# Designing a minibinder for a Halorhodospira phosphopantetheine-binding protein

The target is the phosphopantetheine-binding protein from Halorhodospira.

Target sequence: MTEETEARIERALREALTEIVPEADVGRLDAERTLHAQLGLDSVDFLRFQAALERTAGVSIPGAHGYRLATLDGCRRYLREKLLAG

Starting binder: SYSDEEIIALIKRFANLAEAGGIELALFFAADLLRFVRKIRNKKLIKELKEEIEEELKKLKKSEDFESEDFQLIYNALKEILEALEAIEESQ

This is the structural model for those sequences.
């Protein structure tokens, strides 16, 4: 684990979330509650969020992994695995 | 509004999420799908969606967990979506 990797993860999440919800403030989100409930996302918004995260984090995210991205902490754990497993 | 491609992607995501144990997110997708499919008029899209849903229903019935409350909720949600598509087909 490095501070650079954690900073990359946080930047990627902030960029992807604000692409879908421009007013989103990652610092105010409950990290254990679902993103779709907190931000009022519909299903297509969630698909677009996953696609945006692939771009901002530079990783491939299979559709079957979407349930791992339902919360902010879930996204953090997932991205750590993808970036460190390389 | 959503494109035909986005609607197809939602169904494929639903199938993947249900299989991977993401039941809560799968039910979330199913609720949105029901609203969207009632507005579909493209015959090719309707046929493609029905085929995807029928395949998923078969997989759910074969699951060892089929009798669980979560799988029954998903199965019934998919059945409702399929019935909505069939109703649109009959009206055309």
């Amino acid at each position: 684990m490095t501070e650079e990797t954690e900073a990359r993860i946080e930047r990627a999440l902030r960029e992807a979330l604000t692409e879908i919800v421009p007013e989103a403030d990652v610092g105010r989100l409950d990290a254990e509650r679902t993103l779709h409930a907190q931000l009022g996302l519909d299903s297509v918004d969630f698909l677009r969020f996953q696609a945006a995260l692939e771009r901002t984090a530079g990783v491939s995210i299979p559709g079957a992994h979407g349930y791992r991205l339902a919360t902010l902490d879930g996204c953090r754990r997932y991205l750590r695995e993808k970036l460190l497993a390389g | 509004s959503y494109s035909d491609e986005e609607i197809i992607a939602l169904i494929k995501r639903f199938a993947n999420l249900a299989e991977a144990g993401g039941i809560e997110l799968a039910l979330f997708f199913a609720a949105d799908l029901l609203r969207f499919v009632r507005k579909i008029r493209n015959k090719k899209l309707i046929k493609e969606l029905k085929e995807e849903i029928e395949e998923e229903l078969k997989k759910l019935k074969k699951s060892e967990d089929f009798e669980s409350e979560d799988f029954q909720l998903i199965y019934n949600a998919l059945k409702e979506i399929l019935e909505a598509l069939e109703a649109i087909e009959e009206s055309q």

All structures and binding outcomes here are computed, and none is measured.

## Step 1: E6Y and F28N

Problem: The starting binder, our first baseline, has no reliable placement on the target, so its contacts are unknown. Would it bind better or worse after E6Y in helix 1 and F28N in helix 2?

Solution: Worse, the prediction says. Placement stays uncertain, leaving no contacts to explain why, and both swaps are dropped.

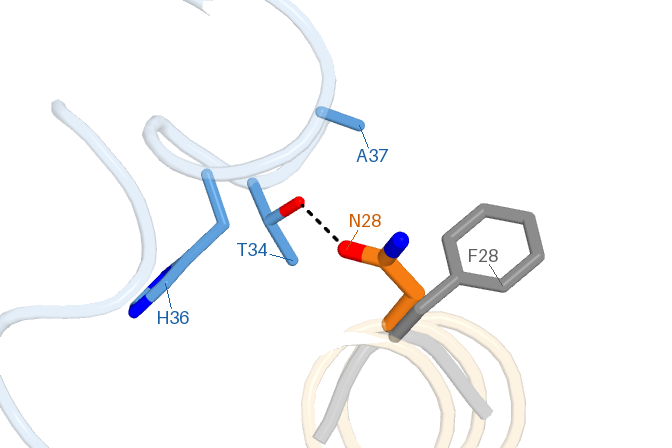
F28N, with the old binder overlaid on the new pose: old side chain gray, new one orange, and target T34, H36 and A37 blue. These views use one predicted model apiece and draw its polar contacts as dashes; the discussion ignores those that don't recur across predictions.

## Step 2: A20R and D32I

Problem: Does pairing A20R in helix 1 with D32I in helix 2 strengthen, weaken or preserve binding?

Solution: Weakens, by this estimate. Adding a positive charge and removing a negative one yields no dependable binding mode. The baseline stays.

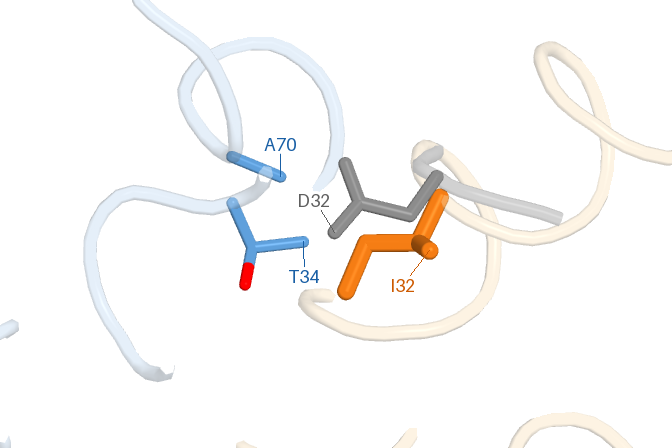
D32I with target T34 and A70, the old binder overlaid on the new pose.

## Step 3: L17I and D32Y

Problem: What do L17I in helix 1 and D32Y in helix 2 do to binding?

Solution: They are predicted to impair it. With the interface still unresolved, the cause is unclear, and neither is kept.

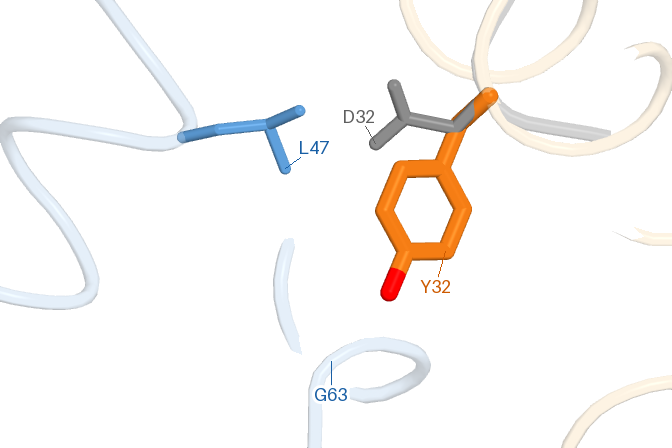
D32Y with target L47 and G63, the old binder overlaid on the new pose.

## Step 4: R13H and D32M

Problem: Would binding be better or worse after R13H in helix 1 and D32M in helix 2?

Solution: Worse, as modelled. The binder again finds no clear position, so the starting design remains the baseline.

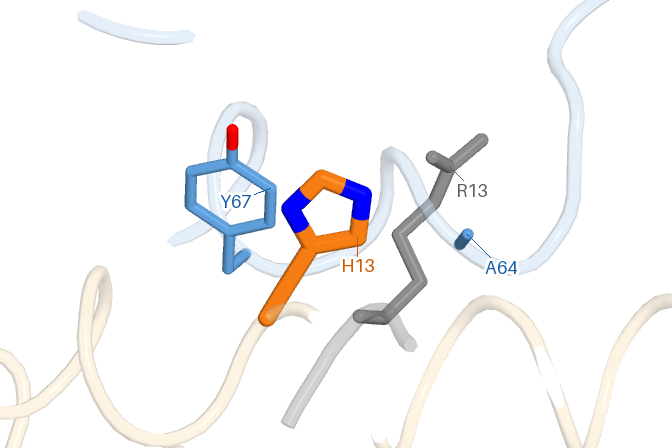
R13H with target A64 and Y67, the old binder overlaid on the new pose.

## Step 5: E6Q and L17Y

Problem: Binder E6 and L17, in helix 1, have no known partners. Do E6Q and L17Y strengthen, weaken or preserve binding?

Solution: They strengthen it, by this estimate, and enter the baseline. Q6 rests against target V44, while Y17 meets target A64, G66 and Y67 and hydrogen-bonds to the G63 backbone. Together they may anchor the helix near both ends.

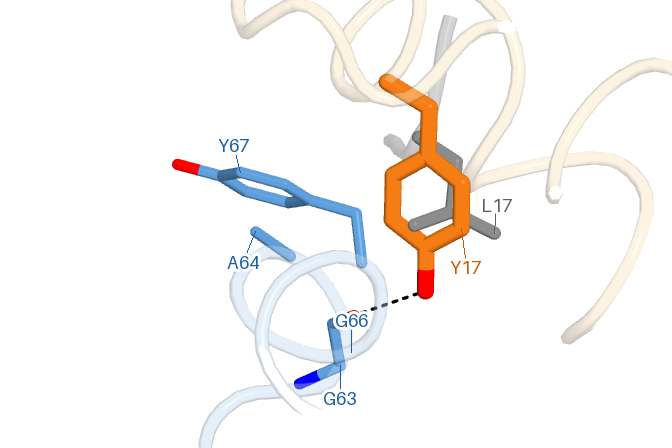
L17Y with target G63, A64, G66 and Y67.

## Step 6: A20M and G22F

Problem: Binder A20 lies against target Y67, which G22 in the adjoining binder loop only grazes. How do A20M and G22F affect binding?

Solution: They impair predicted binding and are discarded. Placement becomes uncertain, perhaps because two bulky side chains cannot fit beside that tyrosine.

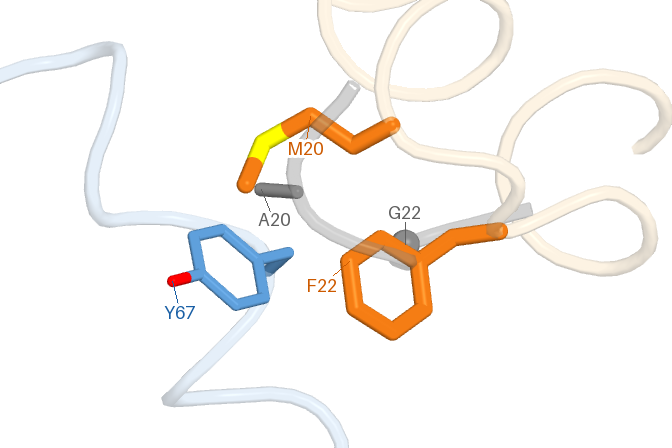
A20M and G22F with target Y67.

## Step 7: L10V, R13Q and K61E

Problem: In helix 1, L10 touches target S43 and L47, while R13 contacts target G63 and hydrogen-bonds to Q50. Binder K61, in helix 3, has no lasting contact. Is binding better or worse after L10V, R13Q and K61E?

Solution: Far better, in the prediction, and all three carry forward. V10 retains its partners, and Q13 meets target L47 and hydrogen-bonds to the G63 backbone. Binder Y17 shifts its hydrogen bond to target Q50, and binder Y2 switches from target S43 to D42. Shorter side chains may seat helix 1 better, though no swap is tested alone.

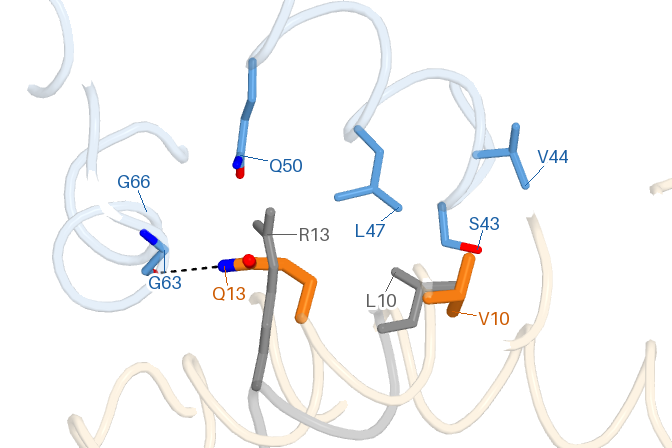
R13Q and L10V with target S43, L47, Q50 and G63.

## Step 8: N16R and F29W

Problem: N16 in helix 1 touches target G63, and F29 in helix 2 sits against target S43, F46 and L47. Do N16R and F29W strengthen, weaken or preserve binding?

Solution: They weaken it greatly, by this estimate, so the baseline holds. No reliable interface remains, and either larger side chain could be crowding the fit.

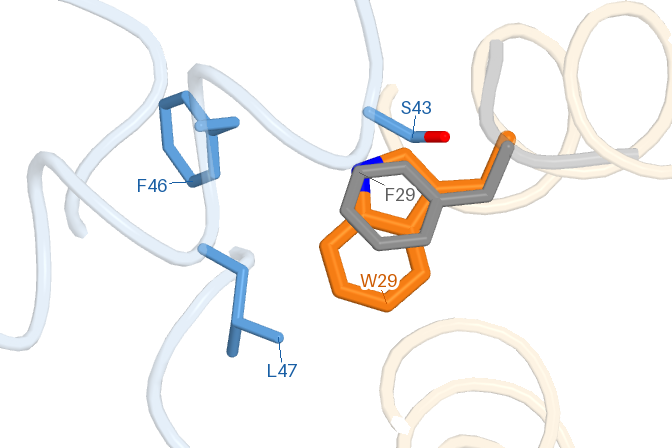
F29W with target S43, F46 and L47.

## Step 9: Y17R, F28N and F36V

Problem: Binder Y17 contacts target Q50, G66 and Y67. In helix 2, F28 covers target H36, L41, D42, S43 and F46, and F36 meets target V44. What do Y17R, F28N and F36V do to binding?

Solution: They severely impair modelled binding and are rejected. The binder loses its defined position, plausibly because removing three aromatic rings strips away much of its packing surface.

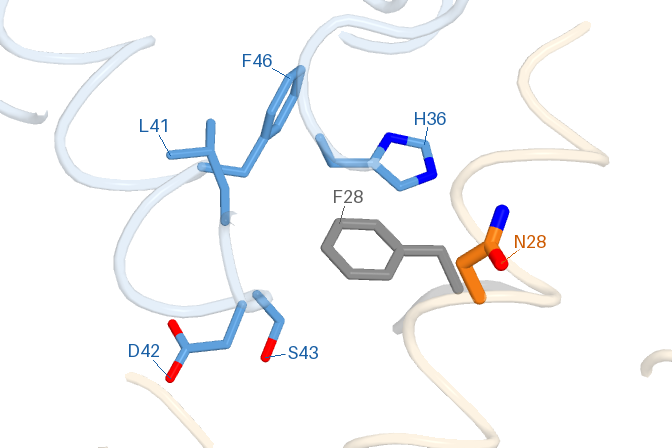
F28N with target H36, L41, D42, S43 and F46, the variant overlaid on the earlier pose.

## Step 10: Y17F and L25M

Problem: Binder Y17 hydrogen-bonds to target Q50, and L25 in helix 2 touches target F46, Y67 and A70. Would binding be better or worse after Y17F and L25M?

Solution: Better, as computed, giving a new baseline. F17 loses the hydrogen bond but stays against target G66 and Y67, and M25 keeps leucine's partners. Flexible methionine may fit more comfortably, but the contacts do not explain the gain, since binder V10 and F28 actually lose some packing.

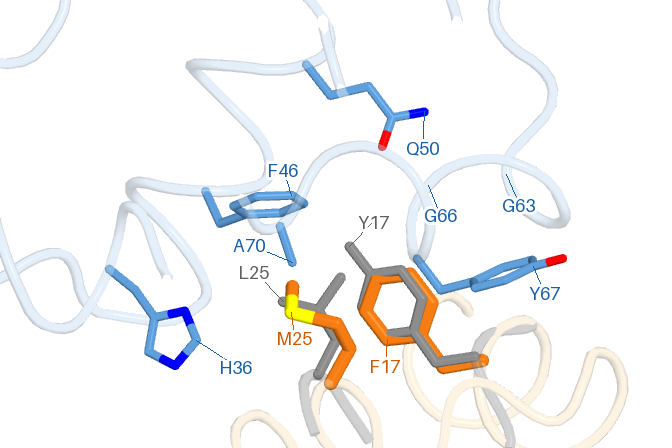
L25M and Y17F with target F46, Q50, G66, Y67 and A70.

## Step 11: S1H, A9P and K39G

Problem: A9 in helix 1 just brushes target L47, while the binder's terminal S1 and helix 2 residue K39 lack steady partners. Do S1H, A9P and K39G strengthen, weaken or preserve binding?

Solution: They weaken it sharply, by this estimate, and are dropped. Contacts at these positions are unchanged, but binder F36 leaves target V44 as others form elsewhere. Proline breaks backbone hydrogen bonding and glycine adds flexibility, so destabilized helices are a likely cause.

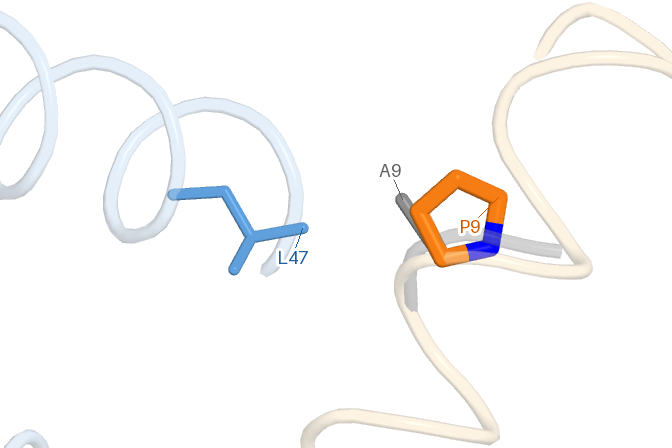
A9P with target L47.

## Step 12: M25I, F28L and F29W

Problem: Along helix 2, M25 touches target F46, Y67 and A70; F28 touches target H36, D42 and S43; and F29 touches target S43, F46 and L47. How do M25I, F28L and F29W change binding?

Solution: They are expected to impair it badly, and the baseline stands. Placement turns unreliable, suggesting that shape matters here beyond hydrophobicity alone.

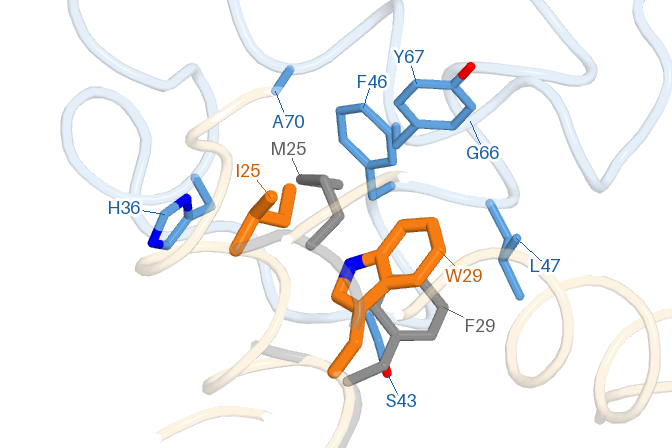
M25I and F29W with target S43, F46, L47, Y67 and A70.

## Step 13: Q13K, N16E and F28Y

Problem: Binder Q13 meets target L47 and hydrogen-bonds to the G63 backbone. Binder N16 touches target G63 and A64, and binder F28 touches target H36, D42 and S43. Is binding better or worse after Q13K, N16E and F28Y?

Solution: Far worse, the model indicates, so none is kept. Y28 gains hydrogen bonds to the backbone of target L41, D42 and S43, but K13 loses its bond and E16 loses target A64. The cost of partly burying two new charges may outweigh the added bonds.

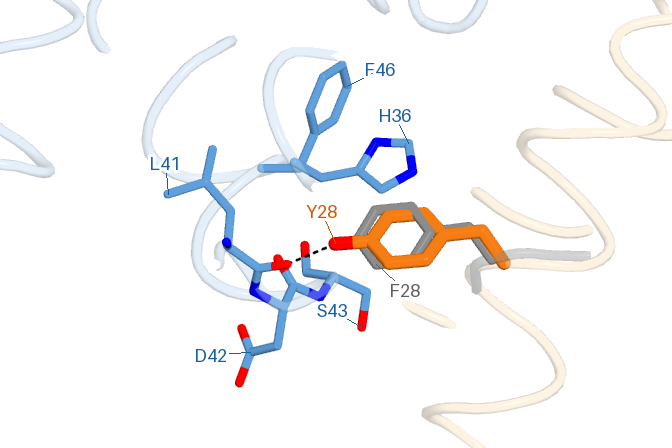
F28Y with target H36, L41, D42, S43 and F46.

## Step 14: F14L, G22A and D32S

Problem: F14 in helix 1 has no stable target contact, and loop residue G22 skims target Y67. Binder D32 hydrogen-bonds to target S43 and lies near target D42. Do F14L, G22A and D32S strengthen, weaken or preserve binding?

Solution: They strengthen it, by this estimate, and join the baseline. S32 keeps the hydrogen bonds while probably relieving repulsion between the two aspartates. A22 settles onto target Y67, and binder F28 regains target L41 and F46. The individual contributions cannot be separated.

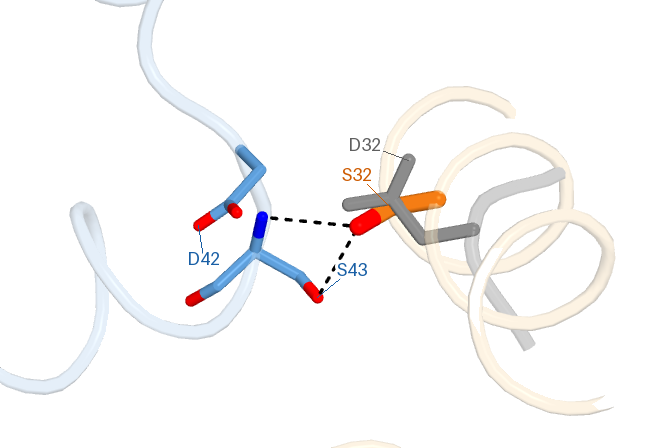
D32S with target D42 and S43.

## Step 15: I7V, Q13N and E24P

Problem: In helix 1, I7 has no regular target partner, while Q13 reaches target L47 and G63. E24 in helix 2 grazes target T34. What do I7V, Q13N and E24P do to binding?

Solution: They strongly impair predicted binding and are set aside. N13 seems too short to hydrogen-bond to target G63, and P24, with no steady contact, may alter the start of helix 2. Binder F28 loses target F46, although binder Y2 gains a hydrogen bond to target D45.

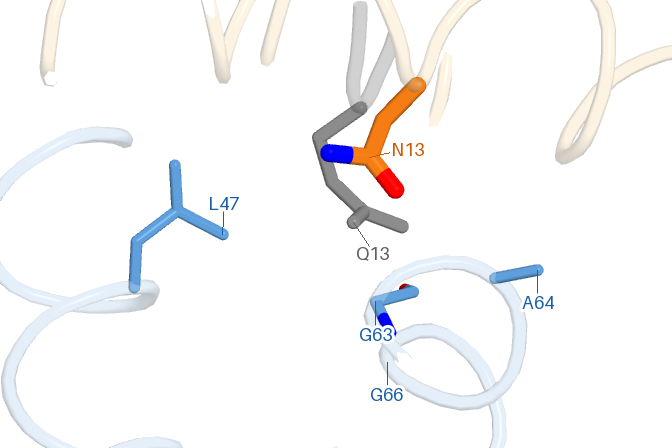
Q13N with target L47, G63, A64 and G66.

## Step 16: Q6Y, F28S and S32A

Problem: Binder Q6 touches target V44, binder F28 spans target H36, L41, D42, S43 and F46, and binder S32 hydrogen-bonds to target S43. Would binding be better or worse after Q6Y, F28S and S32A?

Solution: Far worse, as predicted, leaving the baseline unchanged. No trustworthy placement survives, probably because serine cannot replace the ring's packing and alanine lacks a hydrogen-bonding hydroxyl.

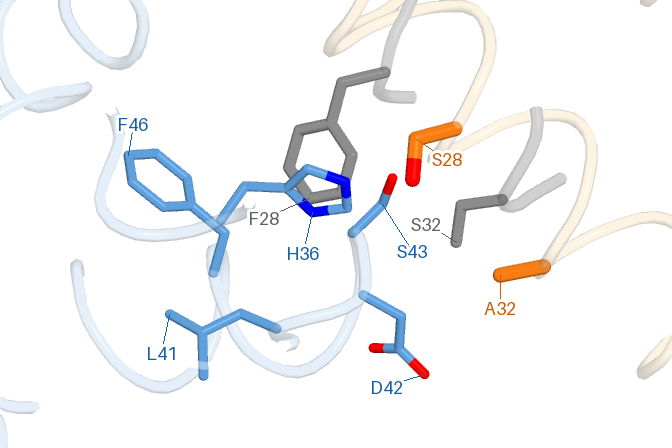
F28S and S32A with target H36, L41, D42, S43 and F46.

## What this target wants from a binder

The best design comes from step 14 and is predicted to bind far better than the start, with a confidently modelled interface. It carries E6Q, L10V, R13Q, F14L, L17F, G22A, L25M, D32S and K61E.

Final binder: SYSDEQIIAVIKQLANFAEAGAIEMALFFAASLLRFVRKIRNKKLIKELKEEIEEELKKLEKSEDFESEDFQLIYNALKEILEALEAIEESQ

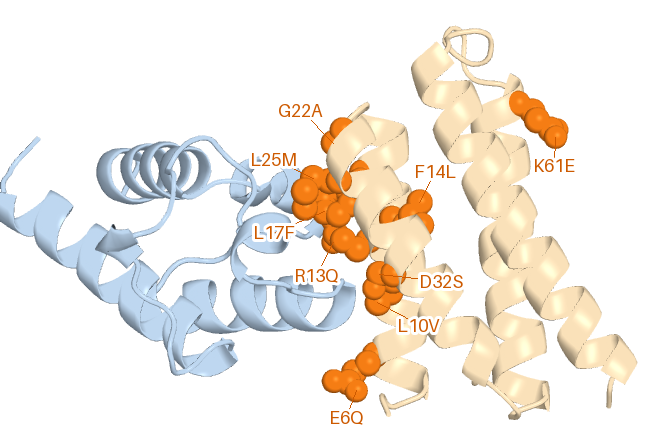
The final complex, with the target pale blue, the binder pale orange and side chains changed from the start as orange spheres.

Since the swaps come in groups, preferences at single positions are inferences. On binder helix 2, the predictions favor a hydrophobic face: M25, F28 and F29 around target F46, and F36 against target D42 and V44. A small, neutral hydrogen-bonding residue at binder position 32 suits target S43.

Along helix 1 and its flanking loops, they favor Y2 and Q6 beside target V44, a compact V10 on target S43, and a glutamine at 13 that reaches the target's G63 backbone. Neutral N16 meets target A64, while aromatic F17 and small alanines at 20 and 22 surround target Y67.

The predictions argue against negative charge beside target D42, charges at binder positions 13 and 16, bulk at 20 and 22, replacing F28, tryptophan at 29, and proline or glycine within the helices.